# Reading a nanobody interface on Cas2, one variant at a time

Target, CRISPR-associated endoribonuclease Cas2: MLILVTYDVRTSSIGGTKRLRKVSKICQNYGQRVQNSVFECIVDSAQFTELKYTLEKTIDVQEDSLRFYRLGENHKNKVTHIGTKESIDIEDPLIF

Starting nanobody, numbered sequentially as shown: QVQLAETGGGLVQPGGARTLSCAASESLNRFLFVGWYRQAPGKPRELVAEILVIGGTFYGDSLKGRFTISRDNAANTVNLQMNNLAPEDTALYYCNADGFSGRDDPDYWGQGTQVTVSS

Co-folded model of the target and the binder:
Amino acid sequence: MLILVTYDVRTSSIGGTKRLRKVSKICQNYGQRVQNSVFECIVDSAQFTELKYTLEKTIDVQEDSLRFYRLGENHKNKVTHIGTKESIDIEDPLIF
Amino acid sequence: QVQLAETGGGLVQPGGARTLSCAASESLNRFLFVGWYRQAPGKPRELVAEILVIGGTFYGDSLKGRFTISRDNAANTVNLQMNNLAPEDTALYYCNADGFSGRDDPDYWGQGTQVTVSS
């Protein structure tokens, strides 16, 4: 399934820069950065549960926000991209 | 308090290989990242490699695929395989363990192990 992860980490707060780095690297483990604070992640249900839990432990709920959008299994019809981007589709058989 | 112990340093000839190992007093799986940094004399400490608890790996830009980080869960170690070593790789290599950082997770550092690449 395709999950869109968006986040806003308050970098001016105590530990904010460190939390931003951690959030970014957690998301990179599951997917591709498509905007500065936006990732597209191709995951199953167990991986989605793991992604959610890991990010929730990492953010500061008093300072930061985190959103998950479930785009489902047929995501190609739900996403339009304009501008610069990687041309490789994660579901494409050319990806290892 | 978590204690990290580095092993595997020493003198090596150019083109040689070496494996560093980081062991911890607690399960390394409690940390979000475990990895390796290095510091050469007169230079800032830099990232060499790190591995997420969930398996992803990240490398410093200058290493060009010569180094590989791995986790050995049975031994409770994180290992750095270094290949094709050059004099510029001479540094003190530190293990770092960095927790989930909500509000309360400090990171931990080992004392370091010296790798010296002779000319």

Nothing below has been tested at the bench; the structures and the binding outcomes alike are model-based predictions.

## 1. Ile54→Phe

The starting design is the first parent. Its Ile54, in the second binding loop (CDR2), packs against Asn29, Tyr30 and Glu50 of the target. Does Ile54→Phe increase predicted binding, decrease it, or leave it unchanged?

Increased. Phe54 now packs against target Glu50, Tyr53 and Thr54, while binder Leu32 gains Thr54 and Phe100 gains Tyr53. Gly56 loses its backbone hydrogen bond to Asn29. The likely reason is that a larger, aromatic side chain buries more surface here. Phe54 enters the parent.

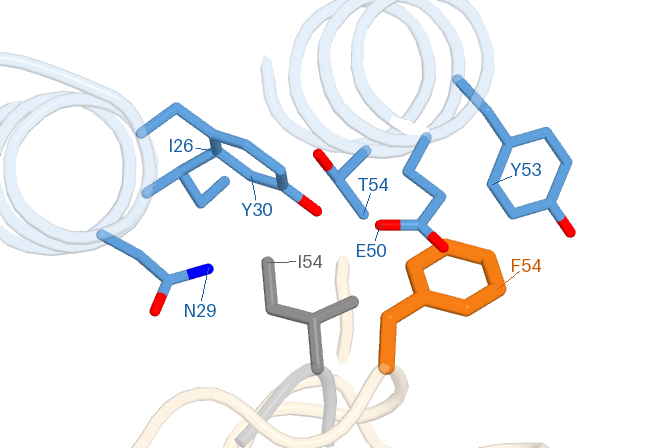
Ile54→Phe with target residues Asn29, Tyr30, Glu50, Tyr53 and Thr54; old side chain gray, new one orange, target blue. Here and below, any dashes link polar atoms that lie close in one sampled model; the text goes by what most predictions agree on, which may be fewer bonds.

## 2. Leu32→Thr with Ser101→Asp

Leu32, in the first loop (CDR1), packs on target Lys22, Ile26 and Thr54. Ser101, in the third loop (CDR3), only grazes Lys22, Lys57 and Thr58. What do the two edits do to the modelled bound state?

It is destabilised. Thr32 keeps Lys22 and Ile26 but loses Thr54, which binder Phe54 also gives up. Asp101 makes only a light contact with Lys57, and no salt bridge appears. Threonine's smaller, more polar side chain may suit this greasy spot less well, though the pair cannot be separated. The parent stays as it was.

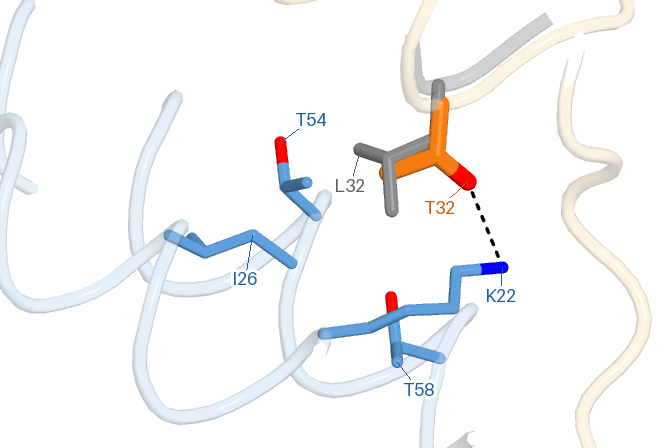
Leu32→Thr beside target residues Lys22, Ile26, Thr54 and Thr58.

## 3. Leu52→Phe with Ser101→Asn

Leu52, in CDR2, packs on target Asn29 alone; Ser101 still has only its light contacts. Does predicted binding survive this pair of edits intact?

Yes, and it improves. Phe52 reaches Ile26, Asn29, Tyr30 and Thr54, while Asn101 lightly touches Lys22 and Lys57. There are costs: Phe58 loses Lys25, Asp98 swaps its salt bridge with Lys22 for simple packing, and Phe33 exchanges Lys22 for Ile26. The broad new contact of Phe52 probably matters most, but the variant doesn't isolate it. Both edits enter the parent.

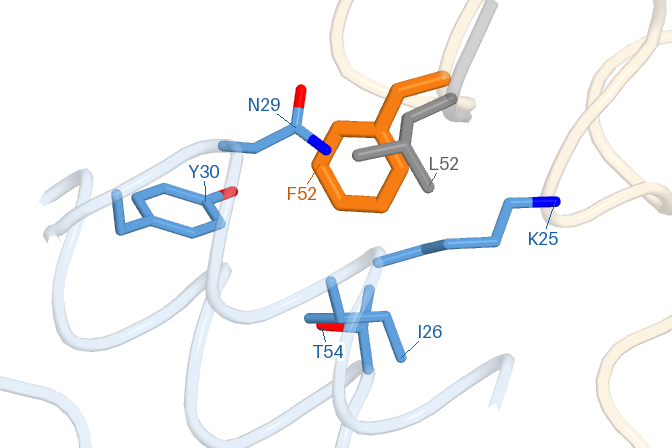
Leu52→Phe beside target residues Lys25, Ile26, Asn29, Tyr30 and Thr54.

## 4. Phe100→Asn

Phe100, in CDR3, packs on Tyr53 and Lys57 of the target. True or false: compared with the parent, this edit should change binding very little?

False; binding is predicted to deteriorate. Asn100 makes only slight contact with Lys22 and Lys57. Nearby, Leu32 loses Lys22 and Ile26, and Phe54 loses Tyr53. A small polar side chain probably cannot replace the packing of an aromatic ring. The parent keeps Phe100.

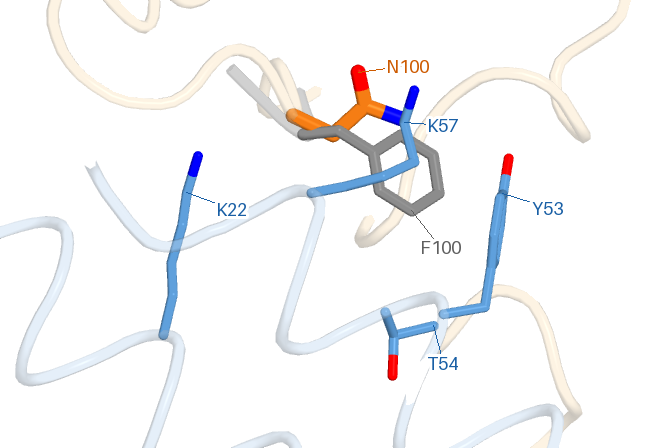
Phe100→Asn beside target residues Lys22, Tyr53, Thr54 and Lys57.

## 5. Gly56→Ser with Pro106→Tyr

Gly56, in CDR2, lightly touches target Asn29, and Pro106, in CDR3, lightly touches Lys18. Is predicted binding better or worse with both edits?

Worse. Yet Ser56 gains a hydrogen bond to Asn29, Asp98 regains a salt bridge with Lys22, and Phe100 adds Thr54. Tyr106 still barely meets Lys18. The contacts do not explain this result: a longer list of interactions is no guarantee of a better prediction. Neither edit is kept.

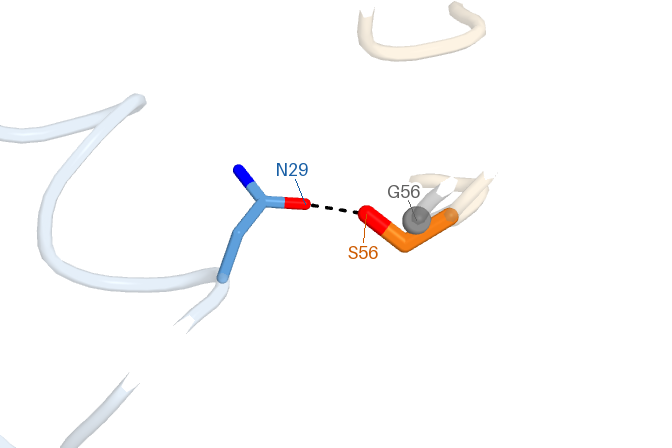
Gly56→Ser beside target residue Asn29.

## 6. Phe100→Tyr

Phe100 is back in question, still packed on target Tyr53 and Lys57. This edit keeps the ring and adds a hydroxyl. Is the variant expected to bind more weakly or more strongly?

More strongly. Tyr100 packs on Thr54 and Lys57, giving up Tyr53, and binder Asp107 gains a salt bridge with Lys22. Tyrosine plausibly works because it stays aromatic while tolerating polar surroundings. It enters the parent.

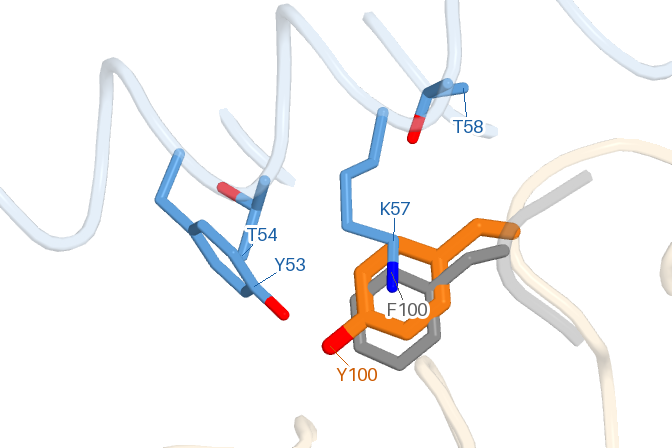
Phe100→Tyr beside target residues Tyr53, Thr54, Lys57 and Thr58.

## 7. Phe52→Leu with Asp98→Glu

Phe52 packs on target Ile26, Asn29, Tyr30 and Thr54; Asp98, in CDR3, packs on Lys22. Would you classify the combined effect on predicted binding as an increase, a decrease or no change?

A decrease, and a large one. Leu52 holds only Asn29. Glu98 forms a salt bridge with Arg21 but leaves Lys22, Phe33 loses Ile26, and Asp107 loses its salt bridge with Lys22. Leucine's smaller, non-aromatic side chain may leave the surface poorly covered, though Glu98 could share the blame. The parent is unchanged.

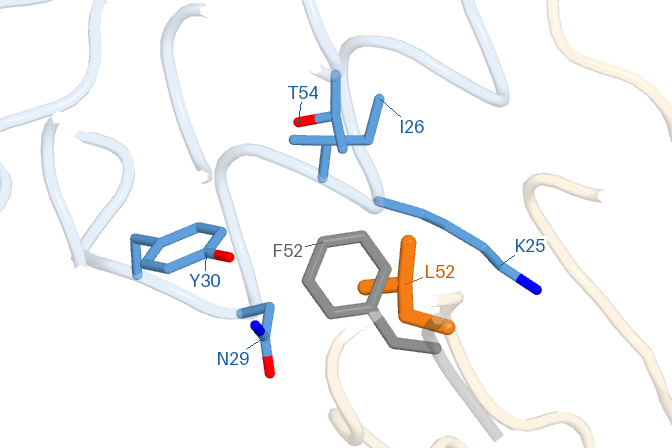
Phe52→Leu beside target residues Lys25, Ile26, Asn29, Tyr30 and Thr54.

## 8. Leu32→Ile

Leu32 packs on target Lys22, Ile26 and Thr54. Isoleucine has the same atoms, branched differently. How does the modelled bound state respond?

It is destabilised. Ile32 keeps Ile26 and Thr54 but loses Lys22. Asp98 gains salt bridges with Lys18 and Lys22, while Asp107 loses its own with Lys22. With gains and losses mixed, the contacts give no clear reason; the changed side-chain shape may matter. Leu32 stays in the parent.

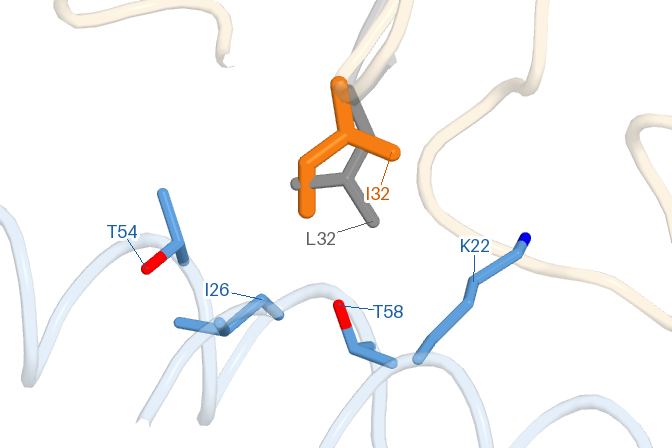
Leu32→Ile beside target residues Lys22, Ile26, Thr54 and Thr58.

## 9. Phe33→Leu with Phe54→Tyr

Phe33, in CDR1, packs on target Lys25 and Ile26; Phe54 packs on Glu50 and Thr54. One edit removes a ring, the other adds a hydroxyl to one. Does predicted binding come through intact?

No, it weakens greatly. The model no longer settles on a reliable placement, so there are no new contacts to interpret. Losing the ring at 33 is a plausible cause, but the added polarity at 54 is another. The parent keeps both phenylalanines.

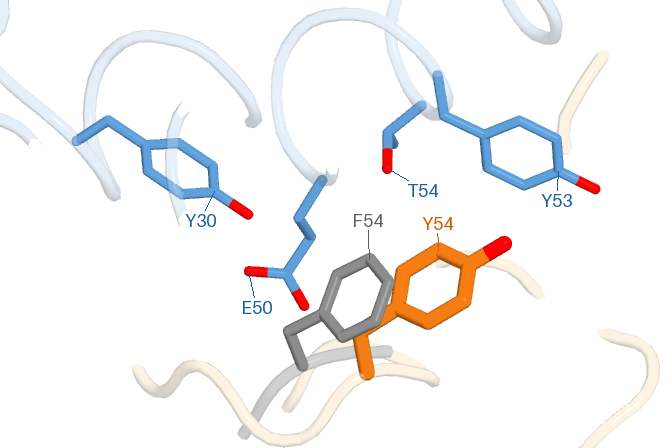
Phe54→Tyr beside target residues Tyr30, Glu50, Tyr53 and Thr54.

## 10. Phe52→Asp with Phe54→Leu

The parent's Phe52 spans target Ile26, Asn29, Tyr30 and Thr54, and its Phe54 covers Glu50 and Thr54. True or false: replacing both should matter little to binding?

False; a severe deterioration is predicted. Asp52 packs on Ile26 and hydrogen-bonds to Asn29, and Leu54 packs on Tyr30 and Thr54. Asp98 gains salt bridges with Lys18 and Lys22, but Leu32 loses Thr54 and Asp107 loses Lys22. The new polar contacts apparently do not repay two lost rings. The parent stands.

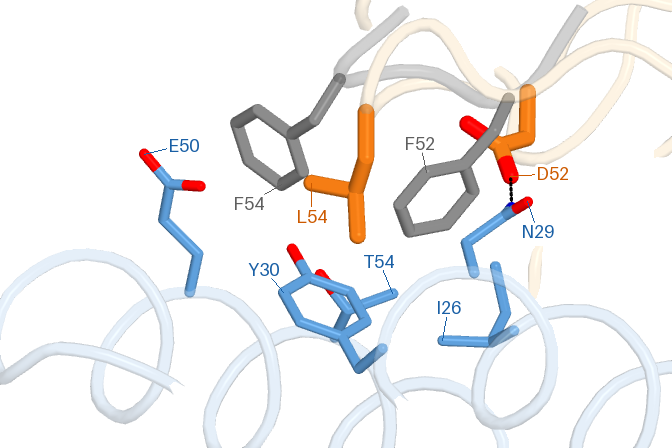
Phe52→Asp and Phe54→Leu beside target residues Ile26, Asn29, Tyr30, Glu50 and Thr54.

## 11. Phe52→Asn

Here position 52 changes alone, from a ring touching target Ile26, Asn29, Tyr30 and Thr54 to a small, polar amide. Is predicted binding better or worse?

Much worse. No dependable placement emerges, so the new contacts cannot be read. Because this is a single edit, the loss belongs to position 52, probably because asparagine lacks the ring's size and greasiness. Phe52 remains in the parent.

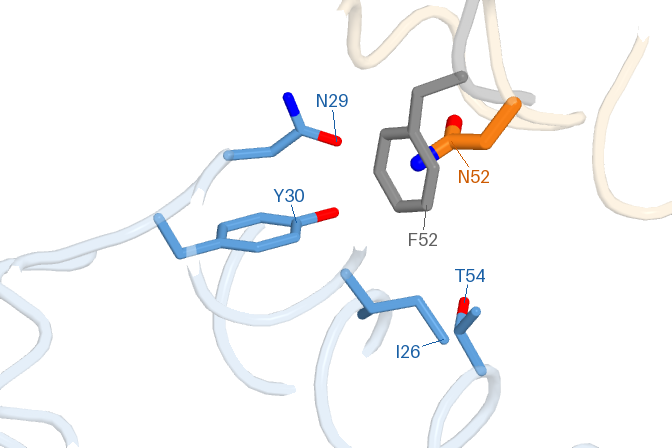
Phe52→Asn beside target residues Ile26, Asn29, Tyr30 and Thr54.

## 12. Phe33→Glu with Asp98→Tyr

Phe33 packs on target Lys25 and Ile26, and Asp98 on Lys22. One edit introduces a negative charge, the other removes one. Weaker or stronger, by prediction?

Far weaker. Glutamate near a lysine sounds attractive, yet the model finds no trustworthy pose. Phe33's greasy ring and Asp98's charge may each be missed, and the pair cannot say which counts more. The parent is retained.

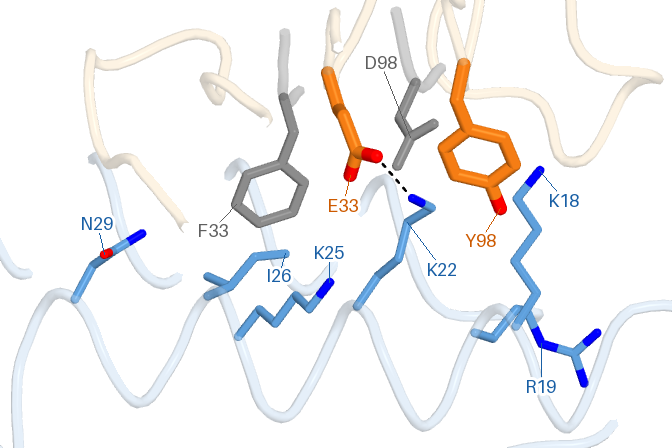
Phe33→Glu and Asp98→Tyr beside target residues Lys18, Arg19, Lys22, Lys25, Ile26 and Asn29.

## 13. Phe52→Asn with Tyr100→Phe

Phe52 has its four target contacts; Tyr100 packs on Thr54 and Lys57. Does predicted binding rise, fall or hold steady when both change?

It falls steeply, again without a reliable pose. Asn52 alone already has a large predicted cost, which could account for this result, so little can be learned about Phe100. Neither edit is adopted.

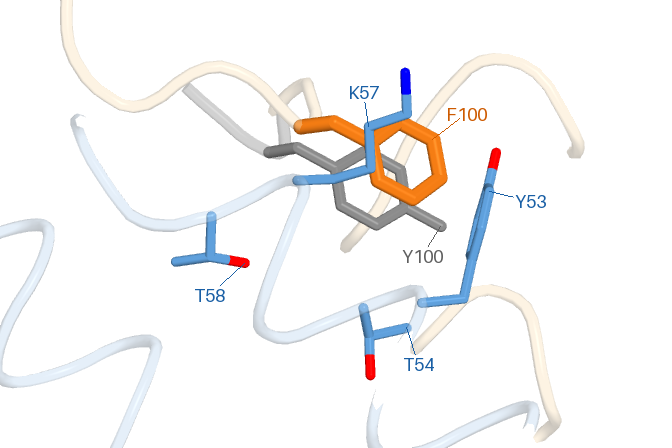
Tyr100→Phe beside target residues Tyr53, Thr54, Lys57 and Thr58.

## 14. Phe52→Leu with Asn101→Gly

Leucine returns at 52, replacing the ring on target Ile26, Asn29, Tyr30 and Thr54. Asn101 merely brushes Lys57 and Ile59. What happens to the modelled bound state?

It is strongly destabilised. Leu52 again holds only Asn29, and Gly101 brushes Lys22 and Thr58. Asp98 gains salt bridges with Lys18 and Lys22, while Asp107 loses Lys22. Leu52 has now fared badly with two different partners, which points towards lost packing without proving it. The parent is untouched.

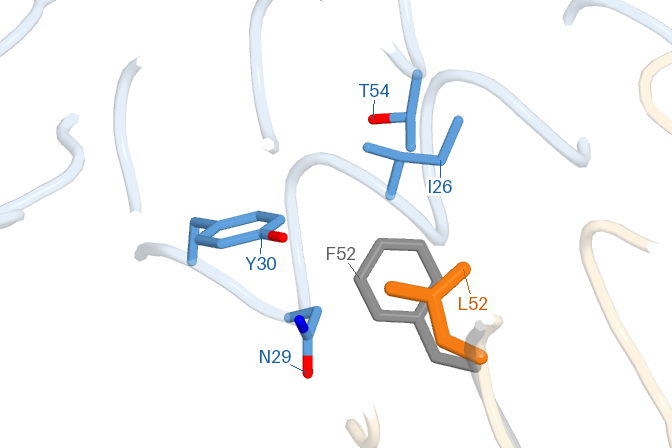
Phe52→Leu beside target residues Ile26, Asn29, Tyr30 and Thr54.

## 15. Phe54→Ile

This edit restores the starting residue at 54, where Phe54 packs on target Glu50 and Thr54. Does predicted binding survive?

No, it weakens greatly, and the pose is no longer dependable. As a single edit, it ties the loss to position 54. It also agrees with the first variant: the aromatic ring appears to suit this site better than a branched aliphatic chain. Phe54 stays.

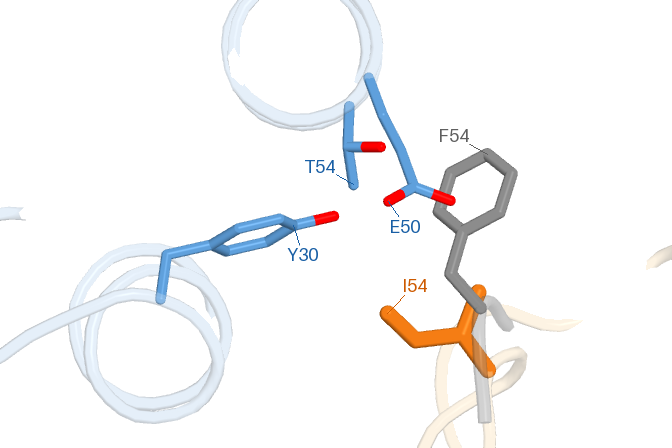
Phe54→Ile beside target residues Tyr30, Glu50 and Thr54.

## 16. Phe54→Asn with Tyr100→Phe

Phe54 packs on target Glu50 and Thr54, Tyr100 on Thr54 and Lys57. True or false: these edits should barely alter binding?

False; a large deterioration is predicted, with no reliable pose. Losing the ring at 54 is a likely contributor, but the effect of Phe100 is hidden inside the pair. The parent carries on unchanged.

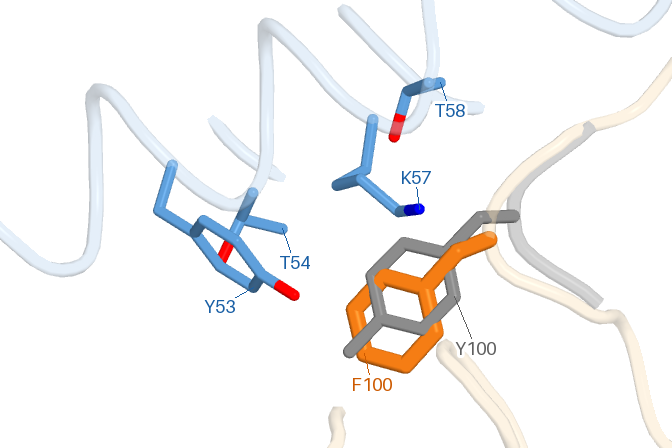
Tyr100→Phe beside target residues Tyr53, Thr54, Lys57 and Thr58.

## 17. Phe52→Trp

Tryptophan is aromatic too, but larger than the Phe52 that packs on target Ile26, Asn29, Tyr30 and Thr54. Better or worse, by prediction?

Much worse. Trp52 keeps all four contacts, but Tyr100 loses Thr54. The extra bulk may disturb its neighbours, though one lost contact hardly explains so large a drop. Phe52 is kept.

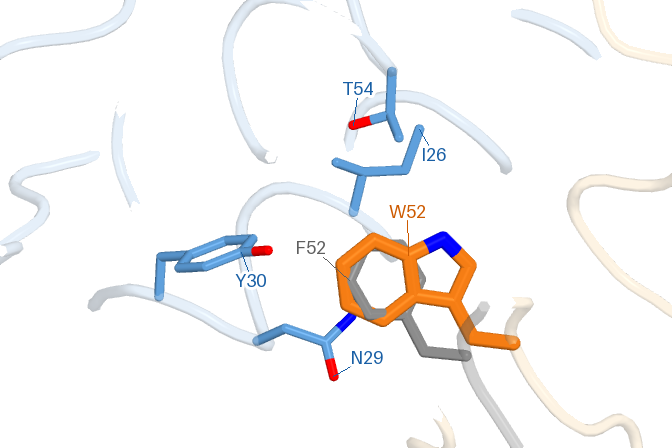
Phe52→Trp beside target residues Ile26, Asn29, Tyr30 and Thr54.

## 18. Phe54→His

Histidine keeps a ring, but a smaller and more polar one, where Phe54 packs on target Glu50 and Thr54. Is the variant expected to be stronger or weaker?

Weaker. His54 still packs on Glu50 and hydrogen-bonds to Thr54, but Leu32 loses its contact with Thr54. The hydrogen bond seems not to make up for reduced greasy packing. The parent retains Phe54.

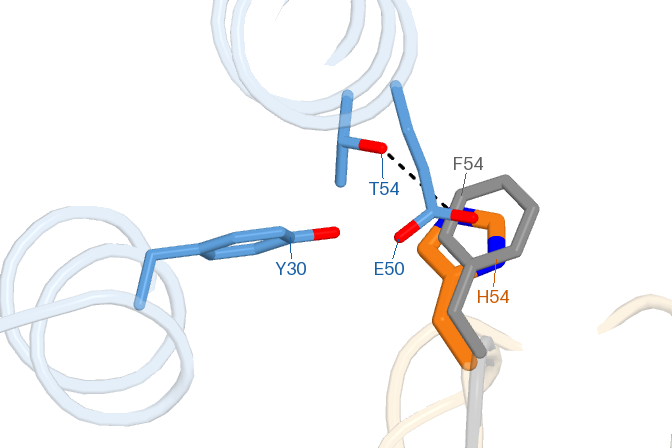
Phe54→His beside target residues Tyr30, Glu50 and Thr54.

## 19. Phe54→Lys

Lysine puts a positive charge where Phe54 meets target Glu50 and Thr54. Increased, decreased or unchanged binding?

Decreased, by a large margin in the prediction. Lys54 packs on Glu50, but no salt bridge appears, and both it and Leu32 lose Thr54. A flexible charged chain is probably a poor substitute for a ring. The parent is still the variant that introduced Tyr100.

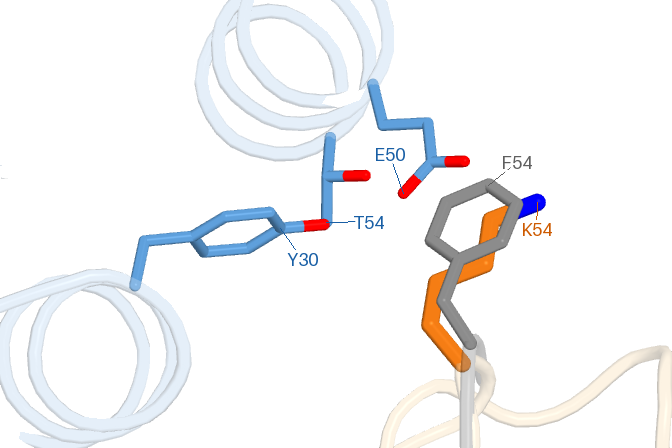
Phe54→Lys beside target residues Tyr30, Glu50 and Thr54.

## What this target wants from a binder

The overall best is therefore the variant from section 6. It carries Phe52, Phe54, Tyr100 and Asn101, and is predicted to bind far better than the starting design.

Final design: QVQLAETGGGLVQPGGARTLSCAASESLNRFLFVGWYRQAPGKPRELVAEIFVFGGTFYGDSLKGRFTISRDNAANTVNLQMNNLAPEDTALYYCNADGYNGRDDPDYWGQGTQVTVSS

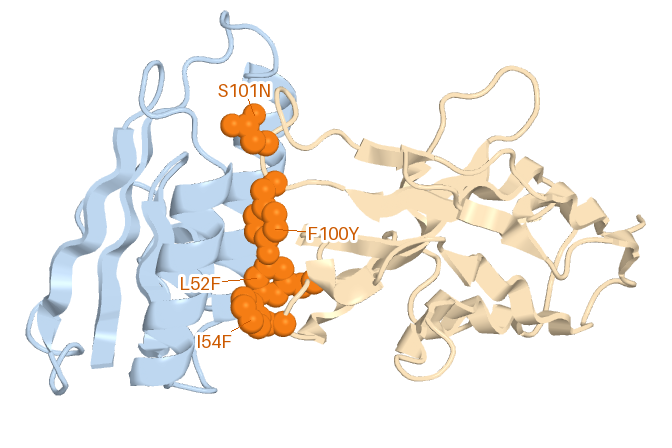
The whole final complex, with Cas2 pale blue, the nanobody pale orange and the side chains changed from the start as orange spheres.

The predictions favor an aromatic patch against the target's Ile26, Asn29, Tyr30, Glu50, Thr54 and Lys57. Position 52 wants phenylalanine: asparagine alone and tryptophan alone both fare far worse, as do leucine and aspartate in company. Position 54 also wants phenylalanine: isoleucine and lysine cost a great deal, histidine less. Tyrosine there remains unresolved, having been tried only alongside Phe33→Leu. Position 100 wants a ring, with tyrosine favored over phenylalanine and asparagine disfavored.

Leu32 is best left alone, since even isoleucine is predicted to weaken binding. Phe33 looks valuable, but it was only ever changed together with another residue. Around the target's basic Lys18, Lys22 and Lys25, acidic binder residues such as Glu50, Asp98 and Asp107 make chemical sense, while Arg103 pairs with target Asp60. Still, added salt bridges accompany several losing variants, so charge does not appear to replace packing.

What to avoid, then, is trading the rings at 52 and 54 for small, polar or charged side chains, assuming that a bigger ring is better, or judging a variant by its number of contacts.